# Tuning a minibinder against a Caulobacter AraC-type protein

The target is an AraC-type DNA-binding protein from Caulobacter.

Target sequence: MAQIELTAGPGANVMALIPAAPSQWEGLLPWQARRVRDYIDGDLAGRLSIRGAAAHAKLSPGYFSRRFRQSFGLTFSRFVARRRIEHAQAMMTKTSSSLCQIALACGFTDQAHFTRTFGDVTGSTPSKWRRMAALGHQVEVMGSC

Starting minibinder: SNVDIDKLLEPVSSPQARRTMKVFYNELRRAPPGEREEAKEDVRAAAEIMIELKGLSDSDARALRSAVRKIVA

Folding the sequences together gives this model.
Amino acid sequence: MAQIELTAGPGANVMALIPAAPSQWEGLLPWQARRVRDYIDGDLAGRLSIRGAAAHAKLSPGYFSRRFRQSFGLTFSRFVARRRIEHAQAMMTKTSSSLCQIALACGFTDQAHFTRTFGDVTGSTPSKWRRMAALGHQVEVMGSC
Amino acid sequence: SNVDIDKLLEPVSSPQARRTMKVFYNELRRAPPGEREEAKEDVRAAAEIMIELKGLSDSDARALRSAVRKIVA
Repeated sequence: MAQIELTAGPGANVMALIPAAPSQWEGLLPWQARRVRDYIDGDLAGRLSIRGAAAHAKLSPGYFSRRFRQSFGLTFSRFVARRRIEHAQAMMTKTSSSLCQIALACGFTDQAHFTRTFGDVTGSTPSKWRRMAALGHQVEVMGSC
Repeated sequence: SNVDIDKLLEPVSSPQARRTMKVFYNELRRAPPGEREEAKEDVRAAAEIMIELKGLSDSDARALRSAVRKIVA
């Protein structure tokens, strides 16, 4: 029996549900995810919003927010942040642009905002990461990423 | 298709990722023949979001890449 019998009603205990039971799908369908991806990638440095993403998936913002988390385990805002950091990492390894230039090119308001977000996503500062990536490129066959 | 999706996703440790990819595979299987190439591209794009999430281990990302290649082949 893979059921959710618990339900927190007003005044009821918040019982331990069986939340890992995948009894039905409430995430995004592939075509919705594709349109959201295209929306994000079409202007990664620009003004991205949950309302805009939801419109592309043909959902209300509330339904979109829940379905996005169900599919991907992150909020829309966290996913956009991770995509921007990945784009920044590519720029760090492929170009000689300064961290300030990279931050602005990836849609961050300033380098301080970029540095905080980079740390939240990668666990490292941008400058340290850039140096380690250069070294990791030389030693990647040794099993460490 | 004769792909055993459960076996193909076995190396993926994230239950959420496995469940989501099963849905993507099932949607691809349900696509009419005239819509199959578009359905493959939808699955590729959706799976790319899964692969690019930093919440997955490197091992899970590699397993997903392998699975996606077979699912859309």

Every structure and outcome below is computed by a structural model, and none has been checked by experiment.

## 1. V23T, E27A and L53Y

The first candidate makes three swaps in the starting binder, V23T, E27A and L53Y, and its predicted affinity is much lower. The model cannot place it reliably on the target, so there are only the old contacts to reason from.

On the binder's second helix, V23 rests against target W25, while E27 lies along target L29 and P30. On the third helix, L53 meets a hydrophobic patch of target F72, L74 and F79. Threonine puts a hydroxyl into a nonpolar contact, alanine removes most of a side chain, and tyrosine adds bulk with a polar tip. Any of these could be responsible. The starting design remains the template for the next swaps.

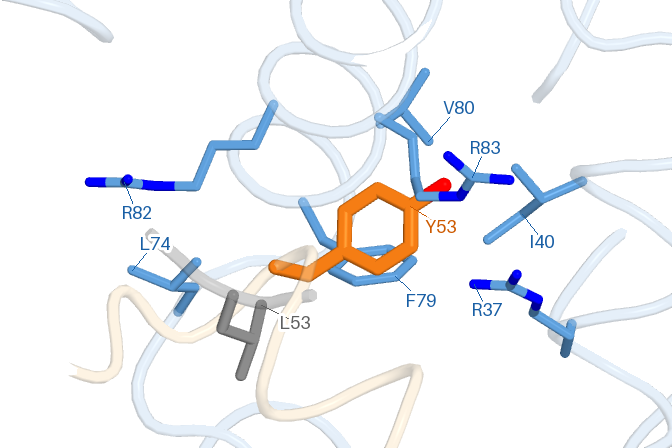
L53Y laid onto the earlier pose near target L74, F79, R82 and R83, with the old side chain in gray, the new one in orange and target residues in blue. In every panel, a dashed line is a polar contact in that particular model; a bond that most other predictions lack is treated as absent in the text.

## 2. D42A, I49K and K54Y

Combining D42A, I49K and K54Y is predicted to diminish binding severely. Again, no trustworthy complex emerges.

In the template, binder D42 forms a salt bridge with target R34 and touches P30 and W31. Binder I49 sits among target A33, R37, F72 and F79, and K54, in the loop after the third helix, leans on target R82. Alanine cannot keep the salt bridge, and lysine at 49 would bring a positive charge between aromatic rings and an arginine. Both are plausible liabilities, though neither is separated from K54Y. All three swaps are dropped.

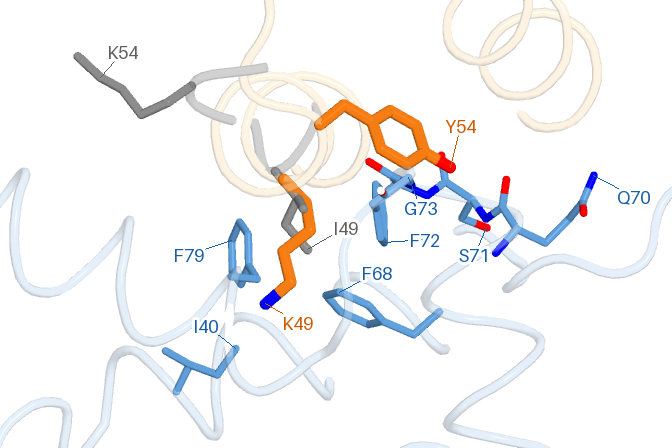
I49K and K54Y superimposed on the earlier pose, with target residues including F72, G73 and F79.

## 3. E38Q, A45Y and L53F

With E38Q, A45Y and L53F, all on the binder's third helix, the candidate ranks better. The binder also shifts on the target.

Binder E38 only grazed target R34, whereas Q38 settles against it. A45 touched R34 too, but the larger Y45 lies against target R37. F53 keeps leucine's contact with target F79 and trades F72 and L74 for R82, R83 and E86. Aromatic rings can lie along the flat charged ends and carbon stems of arginines, which may explain why this surface accepts them.

Elsewhere, binder F24 gains target A33, and Q16 gains a hydrogen bond to the backbone of target S71 while losing one to R69. Binder E27 loses target L29, and D42 loses target W31. With so much changing, no single swap can take the credit. This candidate becomes the template.

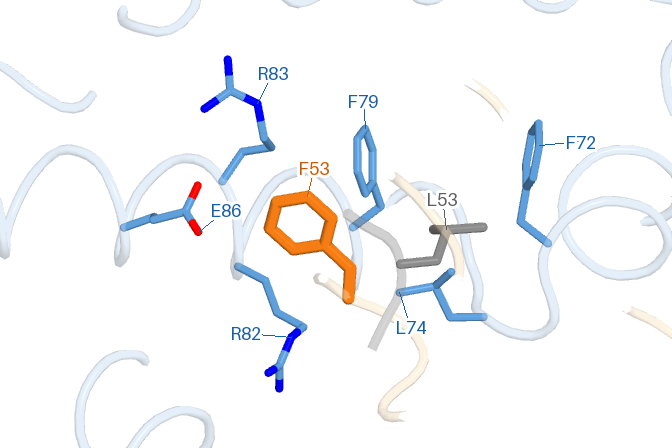
L53F shown with target F72, L74, F79, R82, R83 and E86.

## 4. Y45Q

Swapping the binder's new tyrosine alone, Y45Q, gives a far lower predicted affinity. The model no longer settles on a binding mode.

Y45 lies against target R37. Glutamine is fairly long and can form hydrogen bonds, but it is more flexible and offers much less flat surface. The likely lesson is that the ring matters in this shifted pose, even though the starting design docked with alanine here. Y45 stays.

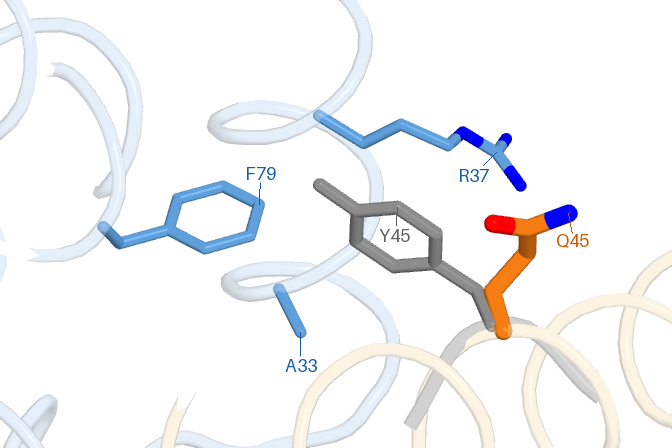
Y45Q overlaid on the earlier pose beside target A33, R37 and F79.

## 5. E27I

The candidate carrying E27I on the binder's second helix ranks far worse. It has no dependable placement on the target.

The template's E27 touches target P30, so a hydrophobic replacement might look reasonable. However, isoleucine branches close to the backbone and lacks glutamate's reach and charge. Either shape or electrostatics could matter, and the one proline contact does not explain so large a loss. The template keeps E27.

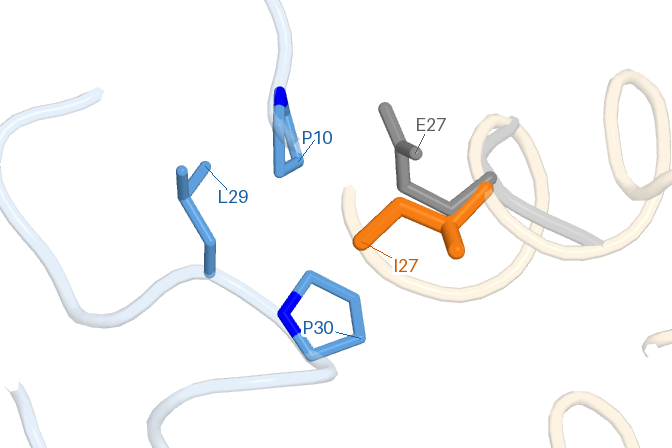
E27I placed on the earlier pose near target P10, L29 and P30.

## 6. A17P

A17P, near the start of the binder's second helix, is predicted to boost binding. Neither alanine nor proline makes a lasting contact with the target, so the contacts offer no explanation.

Proline restricts the backbone and is often tolerated in a helix's first turn. It might steady the neighboring binder Q16, which hydrogen-bonds to the target backbone, but that is only an inference. P17 joins the template.

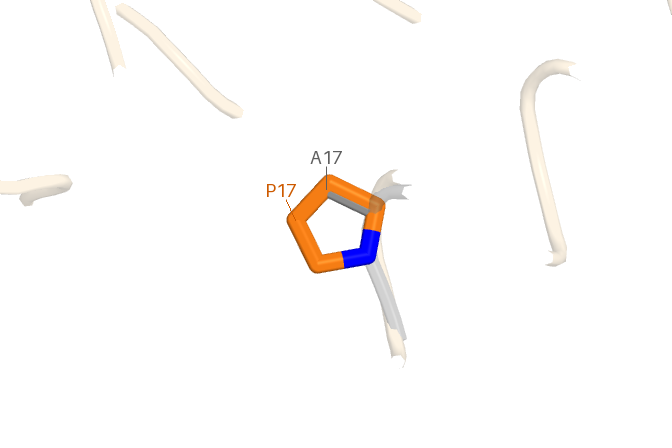
A17P on the binder, with no target residue close enough to be drawn.

## 7. F53M

Predicted affinity is lower when the binder takes the swap F53M. In the template, F53 touches target F79, R82, R83 and E86, and its backbone forms a hydrogen bond with R82. M53 gives up all of these and contacts target G73 instead.

Binder Q16 also rearranges, moving its hydrogen bond from the backbone of target S71 to that of R69 and touching Q70. Methionine is hydrophobic but slender and flexible, so it probably cannot hold this end of the helix where the ring does. F53 is retained.

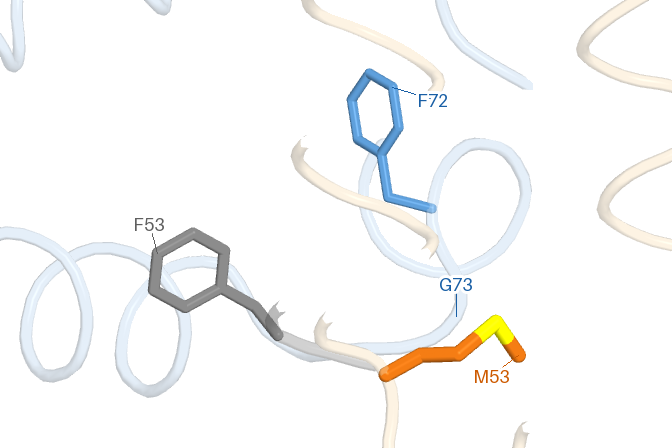
F53M near target F72 and G73, with the old binder laid onto the new pose.

## 8. K54R

The conservative swap K54R, in the loop after the binder's third helix, ranks better. By this stage K54 rests against target G73, having touched R82 in the starting design, and R54 makes the same G73 contact.

Both side chains are positive. Arginine's broader, flatter end may cover the exposed backbone around glycine more effectively, although no new contact confirms this. R54 is carried into the template.

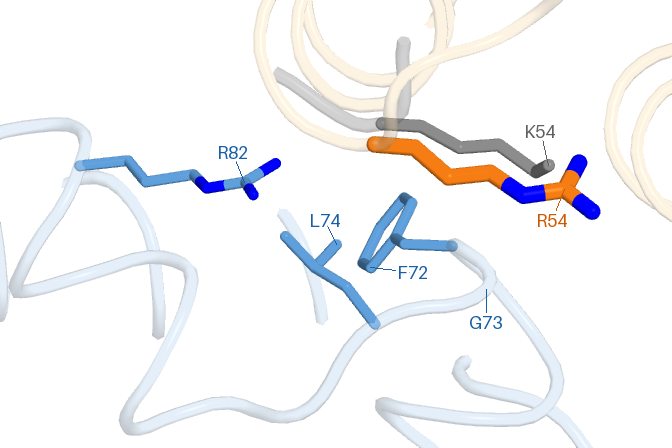
K54R with target F72, G73, L74 and R82.

## 9. M50L

M50L, on the binder's third helix, leaves predicted affinity essentially unchanged. Leucine sits against target F72 just as methionine does, and binder R54 picks up a contact with that ring as well.

The position seems to accept either of these similarly sized hydrophobic side chains, and the extra contact brings no evident benefit. The template keeps M50.

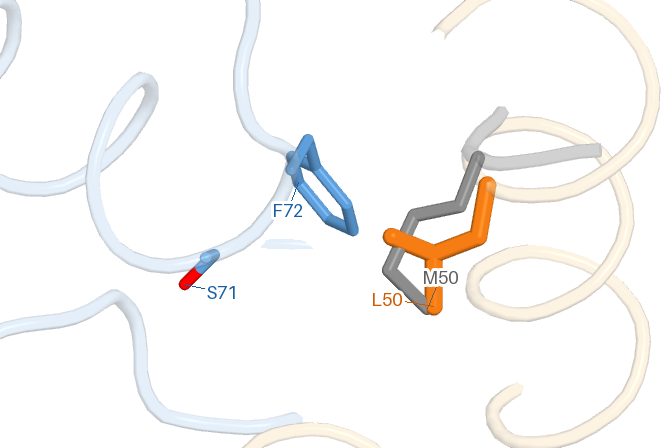
M50L next to target S71 and F72.

## 10. N26W, F53R and G55Q

Together, N26W, F53R and G55Q are predicted to diminish binding sharply. The model finds no convincing way to dock this candidate.

Binder N26, on the second helix, has no regular target partner, and G55, in the loop, only brushes target R82. F53 has the most to lose: arginine would replace its ring with a positive charge beside target R82 and R83. That makes F53R the natural suspect, but the bulky tryptophan or the loss of a flexible loop glycine could also contribute. None is kept.

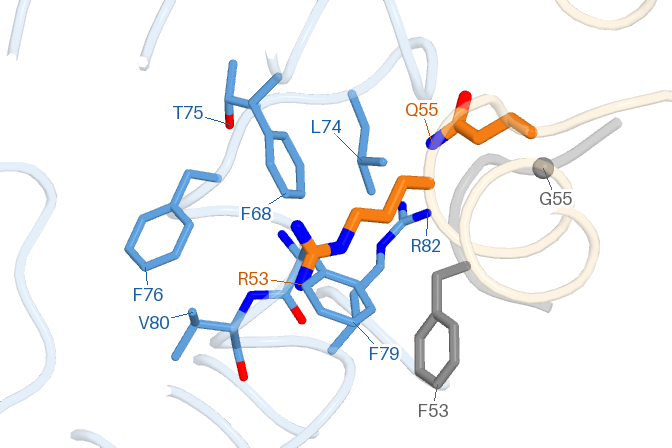
F53R and G55Q mapped onto the earlier pose, with target residues including L74, F79 and R82.

## 11. F53K

On its own, F53K makes the binder rank far worse. No reliable complex is predicted.

Here the loss belongs to position 53 alone. Lysine could in principle pair with target E86, but it would also approach target R82 and R83, and it has no ring to set against target F79. Lost packing and charge repulsion are both reasonable explanations. The template is unchanged.

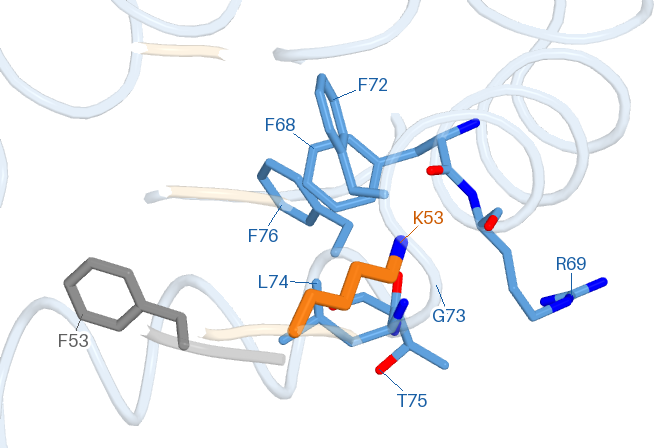
F53K laid onto the earlier pose, with target residues including F72, G73 and L74.

## 12. E27R

Reversing a binder charge with E27R leaves predicted affinity far lower. The candidate's position on the target becomes uncertain.

Arginine has ample length to reach target P30, which E27 touches, yet it fares poorly, as isoleucine did. Both swaps remove a negative charge near a target surface that includes R34. Glutamate may therefore help through longer-range attraction, or by stabilizing the binder itself, though it forms no salt bridge with the target. E27 stays.

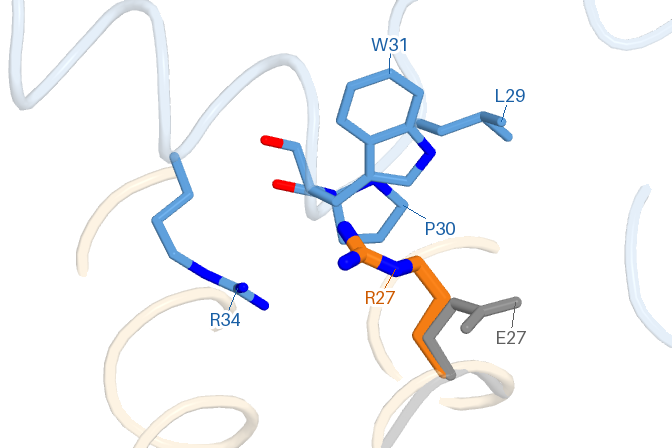
E27R superimposed on the earlier pose near target L29, P30, W31 and R34.

## 13. R30K, Y45A and F53K

The candidate with R30K, Y45A and F53K ranks far below the template. The model cannot assign it a credible pose.

Binder R30, on the second helix, makes only glancing contact with target A20. The other two swaps remove the ring against target R37 and the ring against target F79, R82 and R83. F53K was already enough for a loss of this kind, so the result says little about R30K or Y45A. All are discarded.

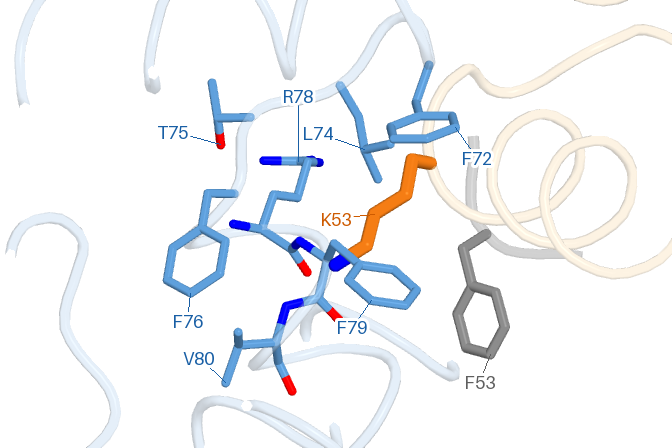
F53K from this candidate overlaid on the earlier pose, with target residues including F72, L74 and F79.

## 14. F53L

Restoring the binder's original leucine with F53L is predicted to diminish binding greatly. L53 still touches target F79 and R82 and keeps the backbone hydrogen bond to R82, but it no longer reaches R83 or E86.

This swap adds no charge, which suggests that the ring's size and shape matter in their own right. The contacts do not explain why leucine costs more than methionine, which preserved fewer of them. F53 remains in the template.

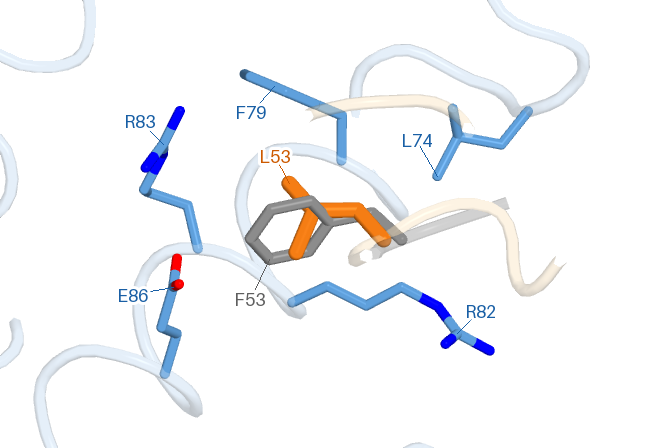
F53L with target L74, F79, R82, R83 and E86.

## 15. Q16F, Y45L and M50L

With Q16F, Y45L and M50L, predicted affinity is much lower. Binder Q16 hydrogen-bonds to the backbone of target S71 and touches F72, whereas F16 cannot form that bond and finds no stable partner. L45 keeps the contact with target R37 and adds A33, and L50 stays against target F72.

Binder F53 gains target L74 but loses its backbone hydrogen bond to R82, while binder E52 comes close to the like-charged target E86. Since M50L was neutral alone, Q16F and Y45L are the likelier causes, though their shares cannot be separated. The template stands.

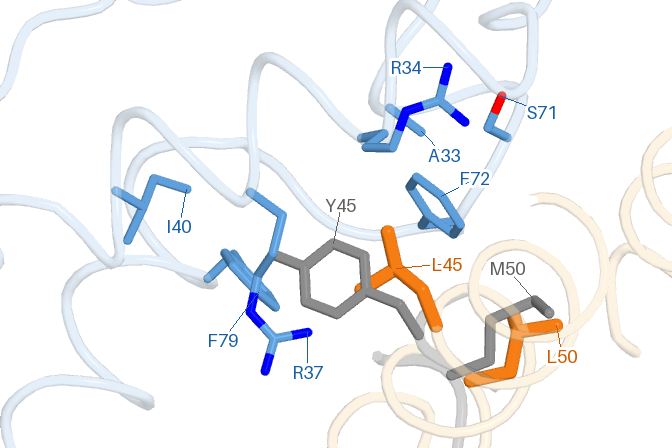
Y45L and M50L with target residues including A33, R37, S71 and F72.

## 16. Y45R

The swap Y45R in the binder ranks far worse. It yields no well-defined complex.

Arginine is large and has a flat end, but it would put a positive charge against target R37, where tyrosine offers a neutral ring. Repulsion may contribute, although uncharged glutamine also fared badly, so the missing ring is the simpler shared explanation. Y45 is kept.

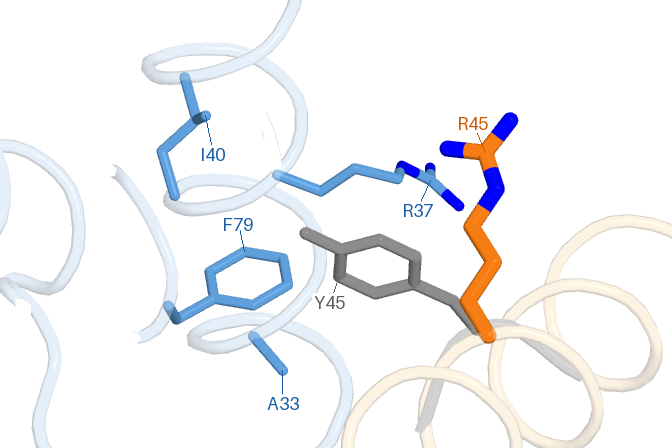
Y45R placed on the earlier pose beside target A33, R37, I40 and F79.

## The resulting design and what the target favors

The best design overall is candidate 8, which carries A17P, E38Q, A45Y, L53F and K54R. It ranks far better than the starting binder, and its interface is modelled with confidence.

Final sequence: SNVDIDKLLEPVSSPQPRRTMKVFYNELRRAPPGEREQAKEDVRYAAEIMIEFRGLSDSDARALRSAVRKIVA

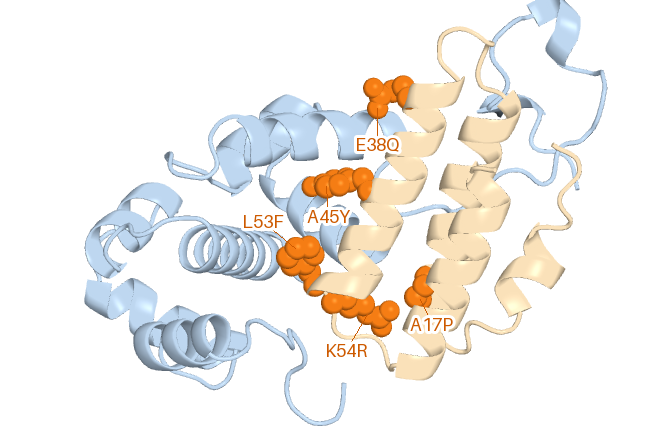
The whole final complex, with the target in pale blue, the binder in pale orange and side chains that differ from the start as orange spheres.

The predictions favor two aromatic anchors on the binder's third helix: tyrosine at 45 against target R37, and phenylalanine at 53 across target F79, R82, R83 and E86. Between them, hydrophobic I49 meets target F72 and F79, and either methionine or leucine at 50 covers F72. Binder Q38 and D42 meet target R34, with D42 supplying a salt bridge, although neither is tested alone.

On the binder's second helix, the modelled interface uses polar Q16 and T20 to hydrogen-bond to the backbone of target S71. Binder T20 and V23 rest against target W25, and F24 covers target P30 and A33. The predictions also prefer glutamate at binder position 27, proline at 17 and arginine at loop position 54, for reasons the contacts leave open.

They argue against replacing either anchor with a nonaromatic side chain, and against putting positive charge at binder positions 27, 45 or 53. Hydrophobicity alone is not enough: at 53, the model favors the ring over both leucine and methionine.